The target is the bacterial endoribonuclease YbeY, with the sequence: MEITVNNVQQKVELSFDYEELIKKCVEEVCRREKVPDNCKVGITLMDDEGIRLLNRDFRGIDDPTDVLSFSAMERVEEEPEIFYQNDDEGPLVLGDIVISVETAARQAEEYGHTMERELSFLVVHGMLHLLGYDHEDEISEQKMFSLQRDILNHLGILR

The starting binder is an antibody Fv: VH: QITLKESGPTLVKPTQTLTLTCTFSGFSASTNIYVISWIRQPPGKALEWLASIWYDGYKNNNPSLKSRLTVTKDTSKNQVVLTMTNMDPVDTATYYCARSPPLGLLGGAFDVWGQGTLVTVSS VL: DIQMTQSPSSLSTSVGDRVTITCRASQGISNQLAWYQQKPGKAPKLLIYAASNLQSGVASRFSGSGSGTDFTFTISSLQPEDVATYFCQQKYQLPYTFGQGTKLEIK

Modelled complex:
């Protein structure tokens, strides 16, 4: 599993090893969901403005959000195309997760979480979306959140 | 074929404002996402990243120069413009524009470069 | 800012030799490192991205390895056209920063 982390925002200082944290979260989701070892995923940390513009362009919503997932296995004909450089012989690309660290910081404050806990939650949430989970109805929402809680508890990342 | 070319003045006096234009071709702005960055290299020294602008207008600046830098784009002309205020002899450098994909394994790596333009700042 | 330190600063060796250049980051940067070649008066050319991935069109004698803070760039068999300055860049977080470079010459 090749996991890339790119922090392109300069609004919020992350005072912990967020790369190691993100890797642990991704690896645990992949272990539970039996994702093949030869896969790739990218995580990009942005501010509210950066994610708002992506949300506008890819989802039609001109507002910030906490996380966006861009699956390489799904195509939307009317959205701008994300360019992935793949070989036929290379790892399978799952896609990319984009997180607003500004929104994460506000949510951590609002919910009484550490920033570490909030970032972990958003990474797990984004990963489950890449793997095809959704929360469009109450049943799928409860299933997804239950799995998220189980993963975070297993990793020892508590409220 | 993807190409980038820098244009602008080659000589600037101290305190003046530098304006450089990056003109790009070979990829469609309507079907691709991309980041255009400005990077400079003083003679005999390391490269220094200055600023980036994404296809959608999202911007980042080097904090050490933030108050002096403005980057804008003109999508109709396939151009990105760097403006740098209060030029000083220490800003003498070759200025490059470069492209990177915004996401994926290549994210943040500069896979296409312009030829560069030397800007000399002297009185 | 993440400081990138290369070693050696210059290297003189023979055609056909193996060349090894190292890059050390002041903090962990995962695999988010790129290697560039720059010939005098020319723009940099991307060789390696994400520590070990060879850019399209780059000769297979070039390779990269490492993760975390310590990275290695290798030319398996030096060719005359490989005379250049080589440098690393971290692409883990802004501001992106570059190593000071390693000047490679042939004896």
């Amino acid at each position: 599993m090749e996991i890339t982390v790119n922090n392109v925002q300069q609004k919020v200082e992350l005072s912990f090893d967020y790369e190691e944290l993100i890797k642990k979260c991704v690896e645990e989701v992949c272990r539970r969901e039996k994702v093949p070892d030869n896969c790739k995923v990218g995580i990009t940390l942005m501010d509210d403005e950066g994610i708002r513009l992506l949300n506008r362009d890819f989802r039609g919503i001109d507002d910030p959000t906490d996380v966006l997932s861009f699956s390489a296995m799904e195509r939307v004909e009317e959205e701008p195309e994300i360019f992935y450089q793949n070989d036929d012989e290379g790892p399978l690309v799952l896609g990319d997760i984009v997180i607003s660290v500004e929104t994460a910081a506000r949510q951590a404050e609002e919910y009484g979480h550490t920033m570490e806990r909030e970032l972990s939650f958003l990474v797990v949430h984004g990963m489950l979306h890449l793997l095809g989970y959704d929360h469009e109805d109450e049943i799928s929402e409860q299933k997804m959140f239950s799995l998220q809680r189980d993963i975070l508890n297993h990793l020892g990342i508590l409220r | 074929q993807i190409t980038l070319k820098e244009s602008g003045p080659t000589l600037v006096k101290p305190t003046q404002t530098l304006t450089l234009t990056c003109t790009f071709s070979g990829f469609s702005a309507s079907t691709n996402i991309y980041v255009i960055s400005w990077i400079r290299q003083p003679p005999g020294k390391a490269l220094e990243w200055l600023a980036s602008i994404w296809y959608d207008g999202y911007k980042n600046n080097n904090p050490s120069l933030k108050s002096r830098l403005t980057v804008t784009k003109d999508t109709s002309k396939n151009q990105v413009v760097l403006t740098m205020t209060n030029m000083d002899p220490v800003d003498t450098a070759t200025y490059y524009c470069a492209r990177s994909p915004p996401l994926g394994l290549l994210g943040g790596a500069f896979d296409v470069w312009g030829q560069g333009t030397l800007v000399t700042v002297s009185s | 800012d993440i400081q990138m330190t290369q070693s050696p600063s210059s290297l003189s060796t023979s055609v056909g030799d193996r060349v090894t250049i190292t890059c050390r980051a002041s903090q962990g940067i995962s695999n988010q490192l790129a290697w560039y070649q720059q010939k005098p008066g020319k723009a940099p050319k991307l060789l390696i991205y994400a520590a070990s991935n060879l850019q399209s069109g780059v000769a297979s004698r070039f390779s990269g390895s490492g993760s975390g803070t310590d990275f290695t760039f290798t030319i398996s068999s030096l060719q005359p056209e490989d005379v250049a300055t080589y440098f690393c860049q971290q692409k883990y977080q802004l501001p992106y920063t570059f190593g000071q470079g390693t000047k490679l010459e042939i004896k």

Binder residues carry the prefix H: or L: for the heavy or light chain, and target residues carry none. Numbering is sequential along each chain and follows no antibody scheme. All structures and outcomes are computed rather than measured, with each effect drawn from a comparison of predicted interfaces.

The site spans strands, helices and loops of YbeY. The light chain lies along the N-terminal stretch from E2 to Q10 and reaches the helix bearing Y18, E19 and K23. CDR-H3 covers strand residues that include T44, F70 and V98, while CDR-H2 meets M46, D47 and the helix that follows. Each candidate is made from, and compared with, the best design so far, called the incumbent.

## Candidate 1: H:L103V + L:Y92K

With H:L103V + L:Y92K, predicted binding drops sharply. In the incumbent, H:L103 of CDR-H3 rests against T44, F70, D96 and V98. L:Y92 of CDR-L3 lies against V5, Y18 and E19 and pairs its backbone with that of N7. Valine shortens the leucine's reach, and lysine replaces a ring with a flexible, charged chain. The variant cannot be placed reliably on the target, and the loss cannot be assigned to either mutation.

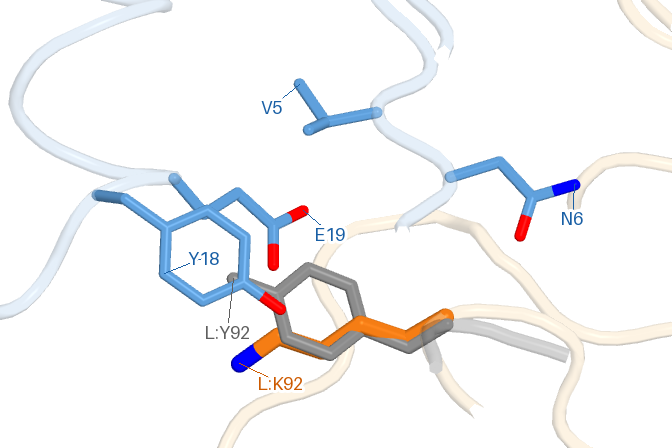
L:Y92K is shown with the old side chain in gray, the new one in orange, and target residues V5, N6, Y18 and E19 in blue. The close-ups each come from a single predicted structure, whose polar contacts are dashed; the text follows the consensus of the predictions, so the two can differ.

## Candidate 2: H:L103K

For H:L103K, the computed verdict is much worse. No dependable binding geometry emerges, so the explanation rests on the leucine's contacts. F70 and V98 offer a nonpolar surface, and burying a charge there plausibly costs more than lysine could recover from the nearby D96.

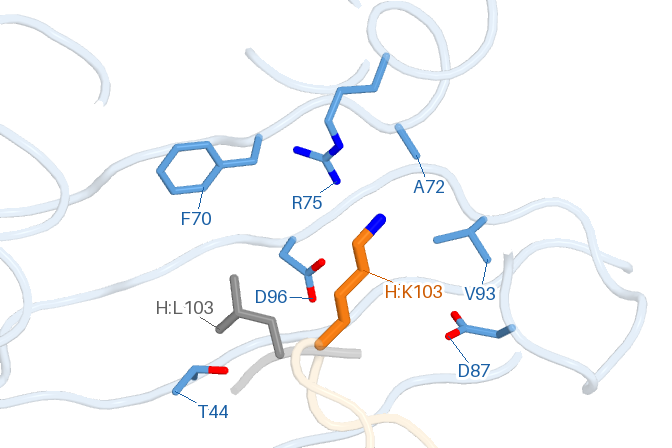
H:L103K is shown among target residues including T44, F70 and D96.

## Candidate 3: H:D56R + L:L94H

Should the binder carry H:D56R + L:L94H, its affinity is expected to fall steeply. H:D56 of CDR-H2 touches L53 and sits near the like-charged D57. L:L94 of CDR-L3 contacts V8 and Q10 and shares a backbone hydrogen bond with N7. Arginine might seem a good partner for D57, yet the variant has no convincing bound position. Its bulk, the more polar histidine, or both could be responsible.

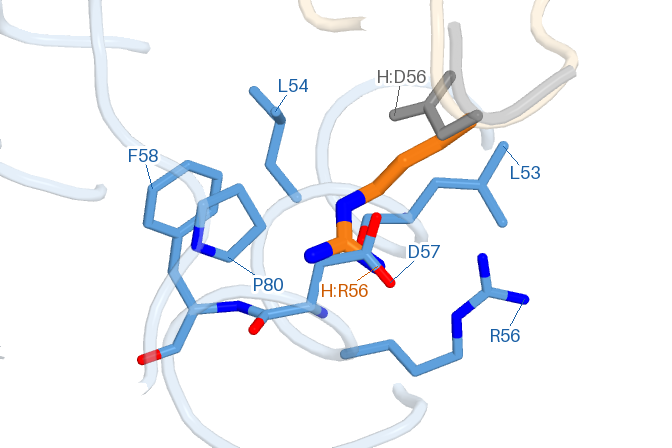
H:D56R is laid onto the incumbent's pose near L53, R56 and D57.

## Candidate 4: L:N31Y

Per the model, L:N31Y probably impairs recognition of the target severely. The CDR-L1 asparagine hydrogen-bonds to E2 at the start of the target's first strand. A much larger tyrosine may be unable to fit there and keep that bond, although the modelled complex is too uncertain to confirm this.

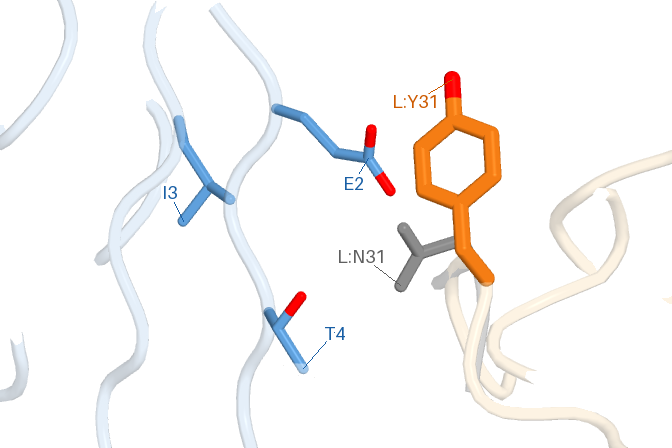
L:N31Y is shown beside E2, I3 and T4.

## Candidate 5: L:P95Q

Predicted binding goes down markedly with L:P95Q. This CDR-L3 proline only grazes Q10, and the variant has no reliable placement, so contacts do not explain the loss. Proline restricts the backbone and may hold the neighboring L:L94 in position against N7.

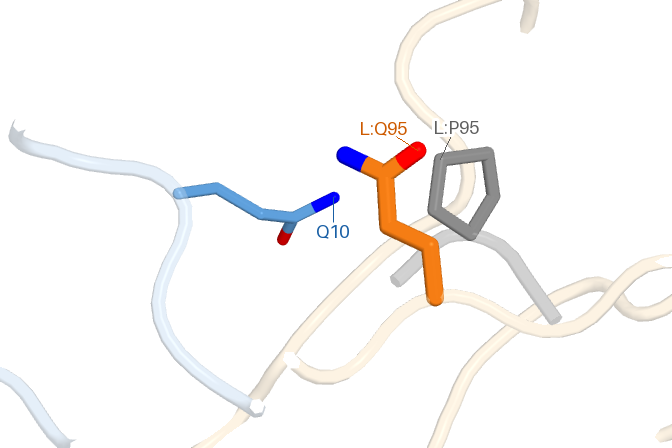
L:P95Q is overlaid on the incumbent's pose next to Q10.

## Candidate 6: H:D56L + L:S30V

The prediction for H:D56L + L:S30V is far worse binding. Leucine removes the negative charge near D57, while valine removes the hydroxyl of L:S30, a CDR-L1 residue that hydrogen-bonds to E19 and K23. Both put nonpolar groups beside charged target residues, which may be unfavorable. The bound arrangement is uncertain, and the effects cannot be separated.

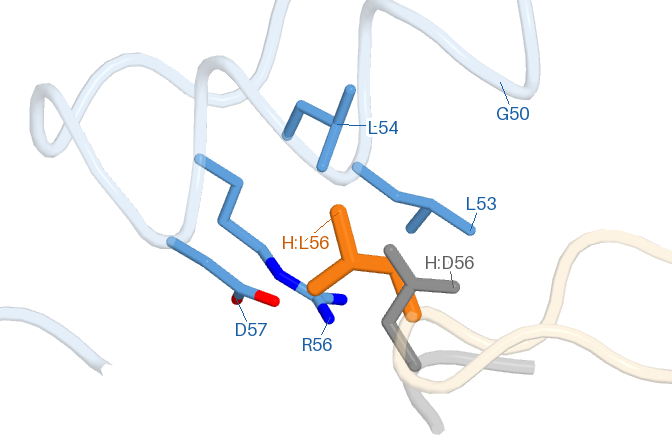
H:D56L is laid onto the incumbent's pose near L53, L54 and D57.

## Candidate 7: L:L94A

If the binder carries L:L94A, its computed affinity falls a long way. Alanine could in principle keep the backbone bond to N7, but it offers V8 and Q10 much less surface than leucine does. The model no longer places the binder with confidence, which suggests that this incumbent depends on the extra packing.

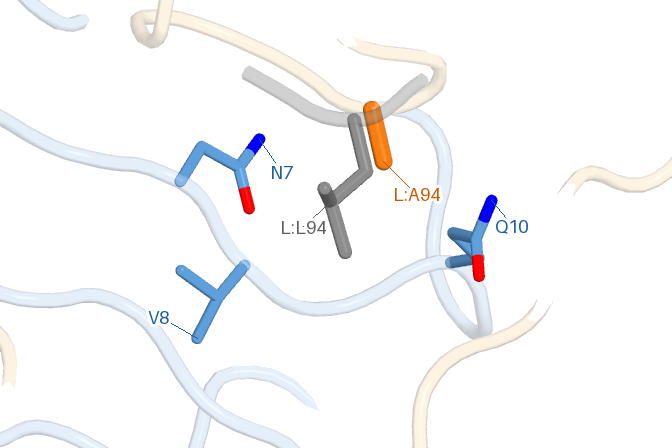
L:L94A is overlaid on the incumbent's pose with N7, V8 and Q10.

## Candidate 8: H:L106F

According to the model, H:L106F probably leaves recognition intact. The CDR-H3 leucine leans on Q85, whereas phenylalanine merely brushes it. Elsewhere, H:Y58 gains a hydrogen bond to the backbone of V8. The larger ring appears to find no useful surface, and the mutation is not kept.

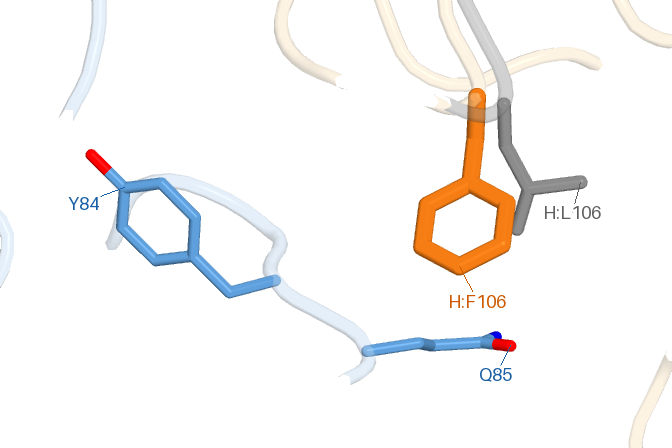
H:L106F is shown beside Y84 and Q85.

## Candidate 9: H:Y58R

With H:Y58R, modelled binding drops heavily. The CDR-H2 tyrosine spreads over M46, D47, E49 and G50 and hydrogen-bonds to D47. Arginine would complement the acidic residues, but it yields no trustworthy complex. The patch seems to favor a flat ring over a positive charge. The starting design remains the incumbent.

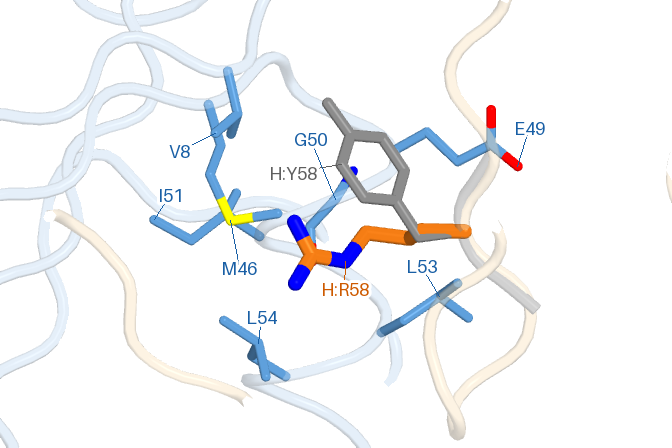
H:Y58R is laid onto the incumbent's pose near M46, E49 and G50.

## Candidate 10: L:Q32N

For L:Q32N, the computed verdict is much better. The CDR-L1 glutamine lies against T4 and V5. Asparagine, shorter by a methylene, keeps those contacts and adds a hydrogen bond to the backbone of V5, so its amide is presumably better placed to meet the strand.

Elsewhere, L:Y96 gains a hydrogen bond to N6, H:L103 reaches I82, and H:L106 shifts from Q85 to Y84. This candidate becomes the incumbent.

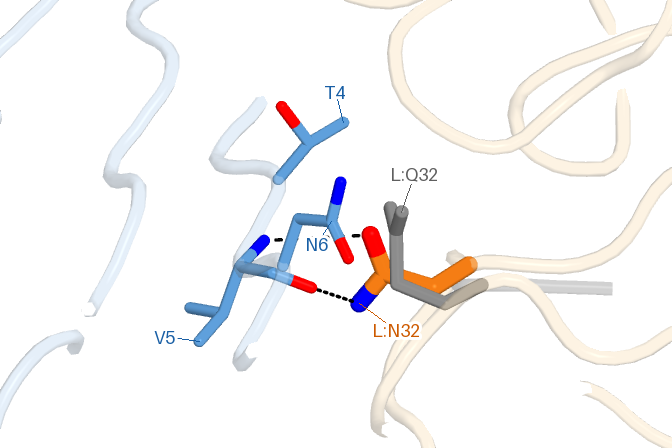
L:Q32N is shown along T4, V5 and N6.

## Candidate 11: H:D56N + L:Y92N

Should the binder also carry H:D56N + L:Y92N, its affinity is predicted to rise. H:N56 stays against L53 and hydrogen-bonds to D57, replacing a likely repulsion with a neutral donor of similar size. L:N92 gives up the tyrosine's packing on V5, Y18 and E19, but keeps the backbone pairing with N7 and forms a hydrogen bond to Y18.

H:Y55 also settles against D57 and F58. Meanwhile, L:S30 loses its bond to E19, L:N32 its contact with T4, and H:L106 its contact with Y84. Either mutation could account for the net gain, and both pass into the new incumbent.

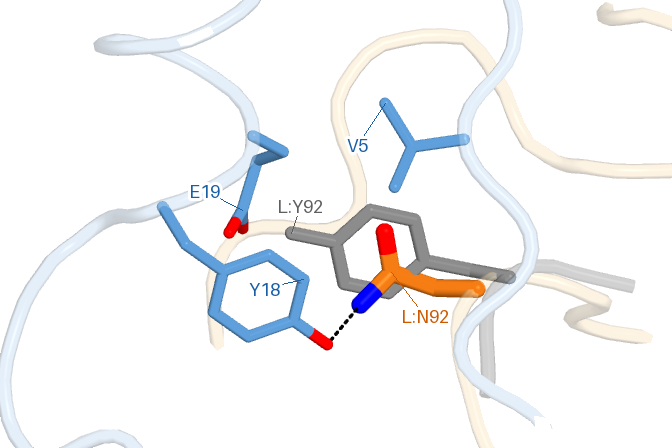
L:Y92N is shown with V5, Y18 and E19.

## Candidate 12: H:Y58F + L:N53I

In the model, H:Y58F + L:N53I probably leaves recognition unchanged. Phenylalanine still covers M46, D47 and G50, but loses the E49 contact and the hydrogen bond to D47. In CDR-L2, isoleucine touches E2 where asparagine hydrogen-bonded to it.

New hydrogen bonds join L:N31 to E2, L:Y49 to E89 and L:Q55 to N86, while H:I33 and H:Y55 leave F58 and H:L105 leaves E2. Set beside H:Y58R, this suggests that the ring matters more than its hydroxyl, though compensation is possible. The incumbent stands.

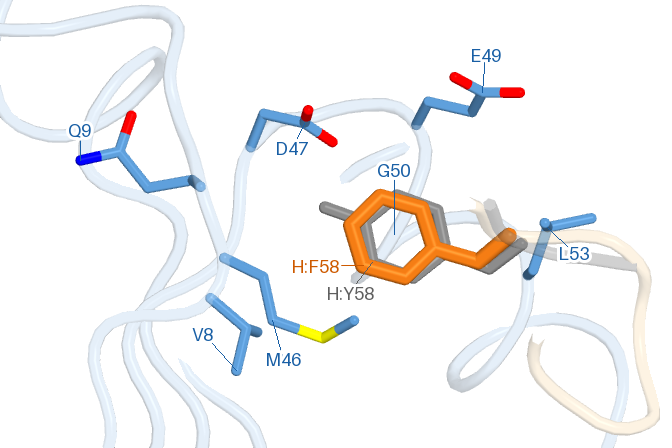
H:Y58F is shown near M46, D47, E49 and G50.

## Candidate 13: H:L106I

Predicted binding stays put with H:L106I. In this background, neither leucine nor isoleucine keeps a lasting contact with the target, which likely explains the indifference. H:Y55 loses its contact with F58 at no evident cost. The mutation is not carried forward.

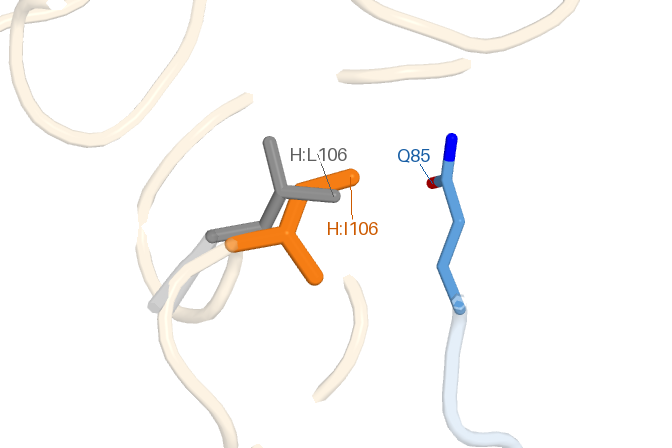
H:L106I is shown with Q85.

## Candidate 14: L:Q93S

For L:Q93S, the prediction is no appreciable difference. The CDR-L3 glutamine hydrogen-bonds to Y18, whereas the shorter serine only skims N7 and Y18. H:I33 picks up F83, and H:Y55 parts from F58. The glutamine's bond appears dispensable, perhaps because L:N92 also engages Y18. The incumbent is retained.

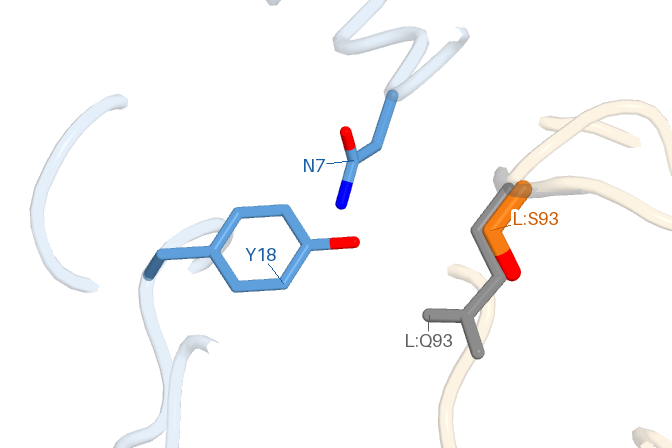
L:Q93S is shown beside N7 and Y18.

## Candidate 15: H:Y55A

If the binder carries H:Y55A, its affinity is expected to hold steady. The CDR-H2 tyrosine lies across L54, D57 and F58 and hydrogen-bonds to D57, while alanine makes no persistent contact. H:N56 also loses its bond to D57, and H:I33 gains contact with F83. The contacts do not readily explain why so much can be removed, though this end of the helix may contribute little. The incumbent keeps its tyrosine.

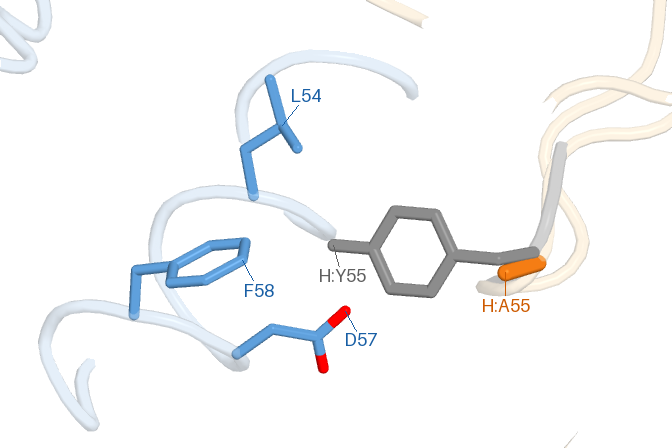
H:Y55A is shown facing L54, D57 and F58.

## Candidate 16: H:L105F + L:L94A

Per the model, H:L105F + L:L94A probably preserves recognition. In CDR-H3, phenylalanine keeps the leucine's contacts with E2, T4 and K40 and adds I3. L:A94 retains the backbone bond to N7 and the contact with Q10 but releases V8, which H:Y58 now touches. H:Y55 loses F58.

L:L94A alone is very damaging in the starting design. Either the mutations adopted since then or the accompanying phenylalanine may cushion it here, so tolerance at this position depends on context. Neither mutation is kept.

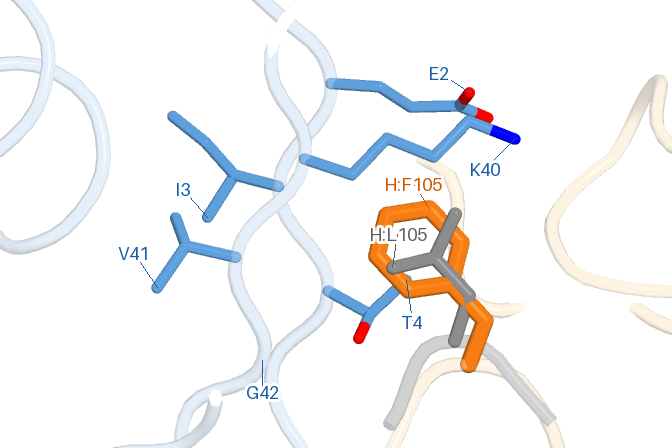
H:L105F is shown near E2, I3, T4 and K40.

## Candidate 17: H:P102G

With H:P102G, predicted binding goes up. The CDR-H3 proline makes only glancing contact with T44, and glycine is similarly marginal against N6 and T44. H:Y55 loses F58, and no new contact accounts for the gain. A freer backbone may let the adjoining H:L103 and H:G104 sit with less strain. This candidate becomes the incumbent.

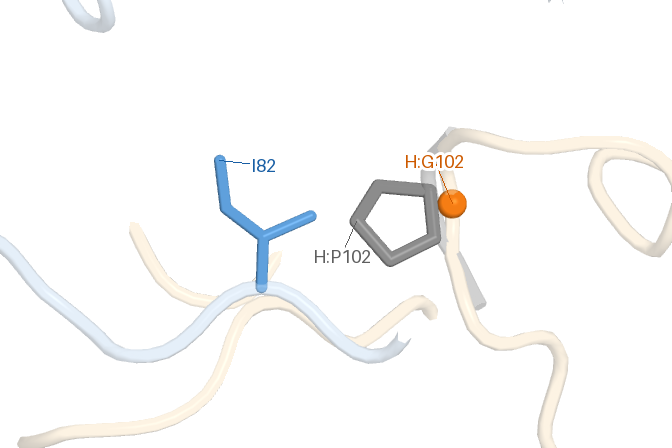
H:P102G is shown with I82.

## The resulting design and the target's preferences

The best design overall carries H:D56N + H:P102G + L:Q32N + L:Y92N. Its interface is modelled with confidence, and it is predicted to bind far better than the starting design.

Its sequence is: VH: QITLKESGPTLVKPTQTLTLTCTFSGFSASTNIYVISWIRQPPGKALEWLASIWYNGYKNNNPSLKSRLTVTKDTSKNQVVLTMTNMDPVDTATYYCARSPGLGLLGGAFDVWGQGTLVTVSS VL: DIQMTQSPSSLSTSVGDRVTITCRASQGISNNLAWYQQKPGKAPKLLIYAASNLQSGVASRFSGSGSGTDFTFTISSLQPEDVATYFCQQKNQLPYTFGQGTKLEIK

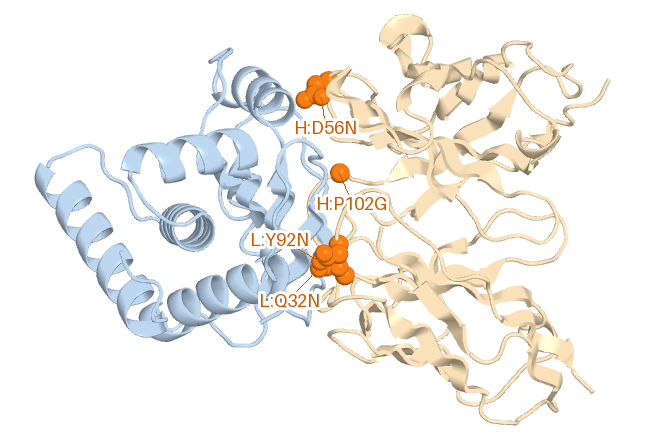
The whole final complex is shown with the target in pale blue, the binder in pale orange, and the side chains that differ from the start as orange spheres.

Along YbeY's N-terminal strand, the predictions favor compact polar side chains and hydrogen bonds to the target's backbone. L:N32, bonded to V5, gives the clearest gain, and L:N31 reaches I3 beside it. The backbones of L:N92 and L:L94 pair with N7, and leucine is the safer choice at the latter position for covering V8.

On the heavy chain, they favor leucine at H:103 against F70 and V98, an aromatic ring at H:58 over M46 and G50, and glycine over proline at H:102. Neutral amides at H:56 and L:92, facing D57 and Y18, are favored as a pair. H:55, H:106 and L:93 tolerate the substitutions tried.

The predictions argue against a positive charge at H:103 or H:58, even with acidic target residues nearby, and against a bulky ring at L:31 or glutamine in place of L:P95.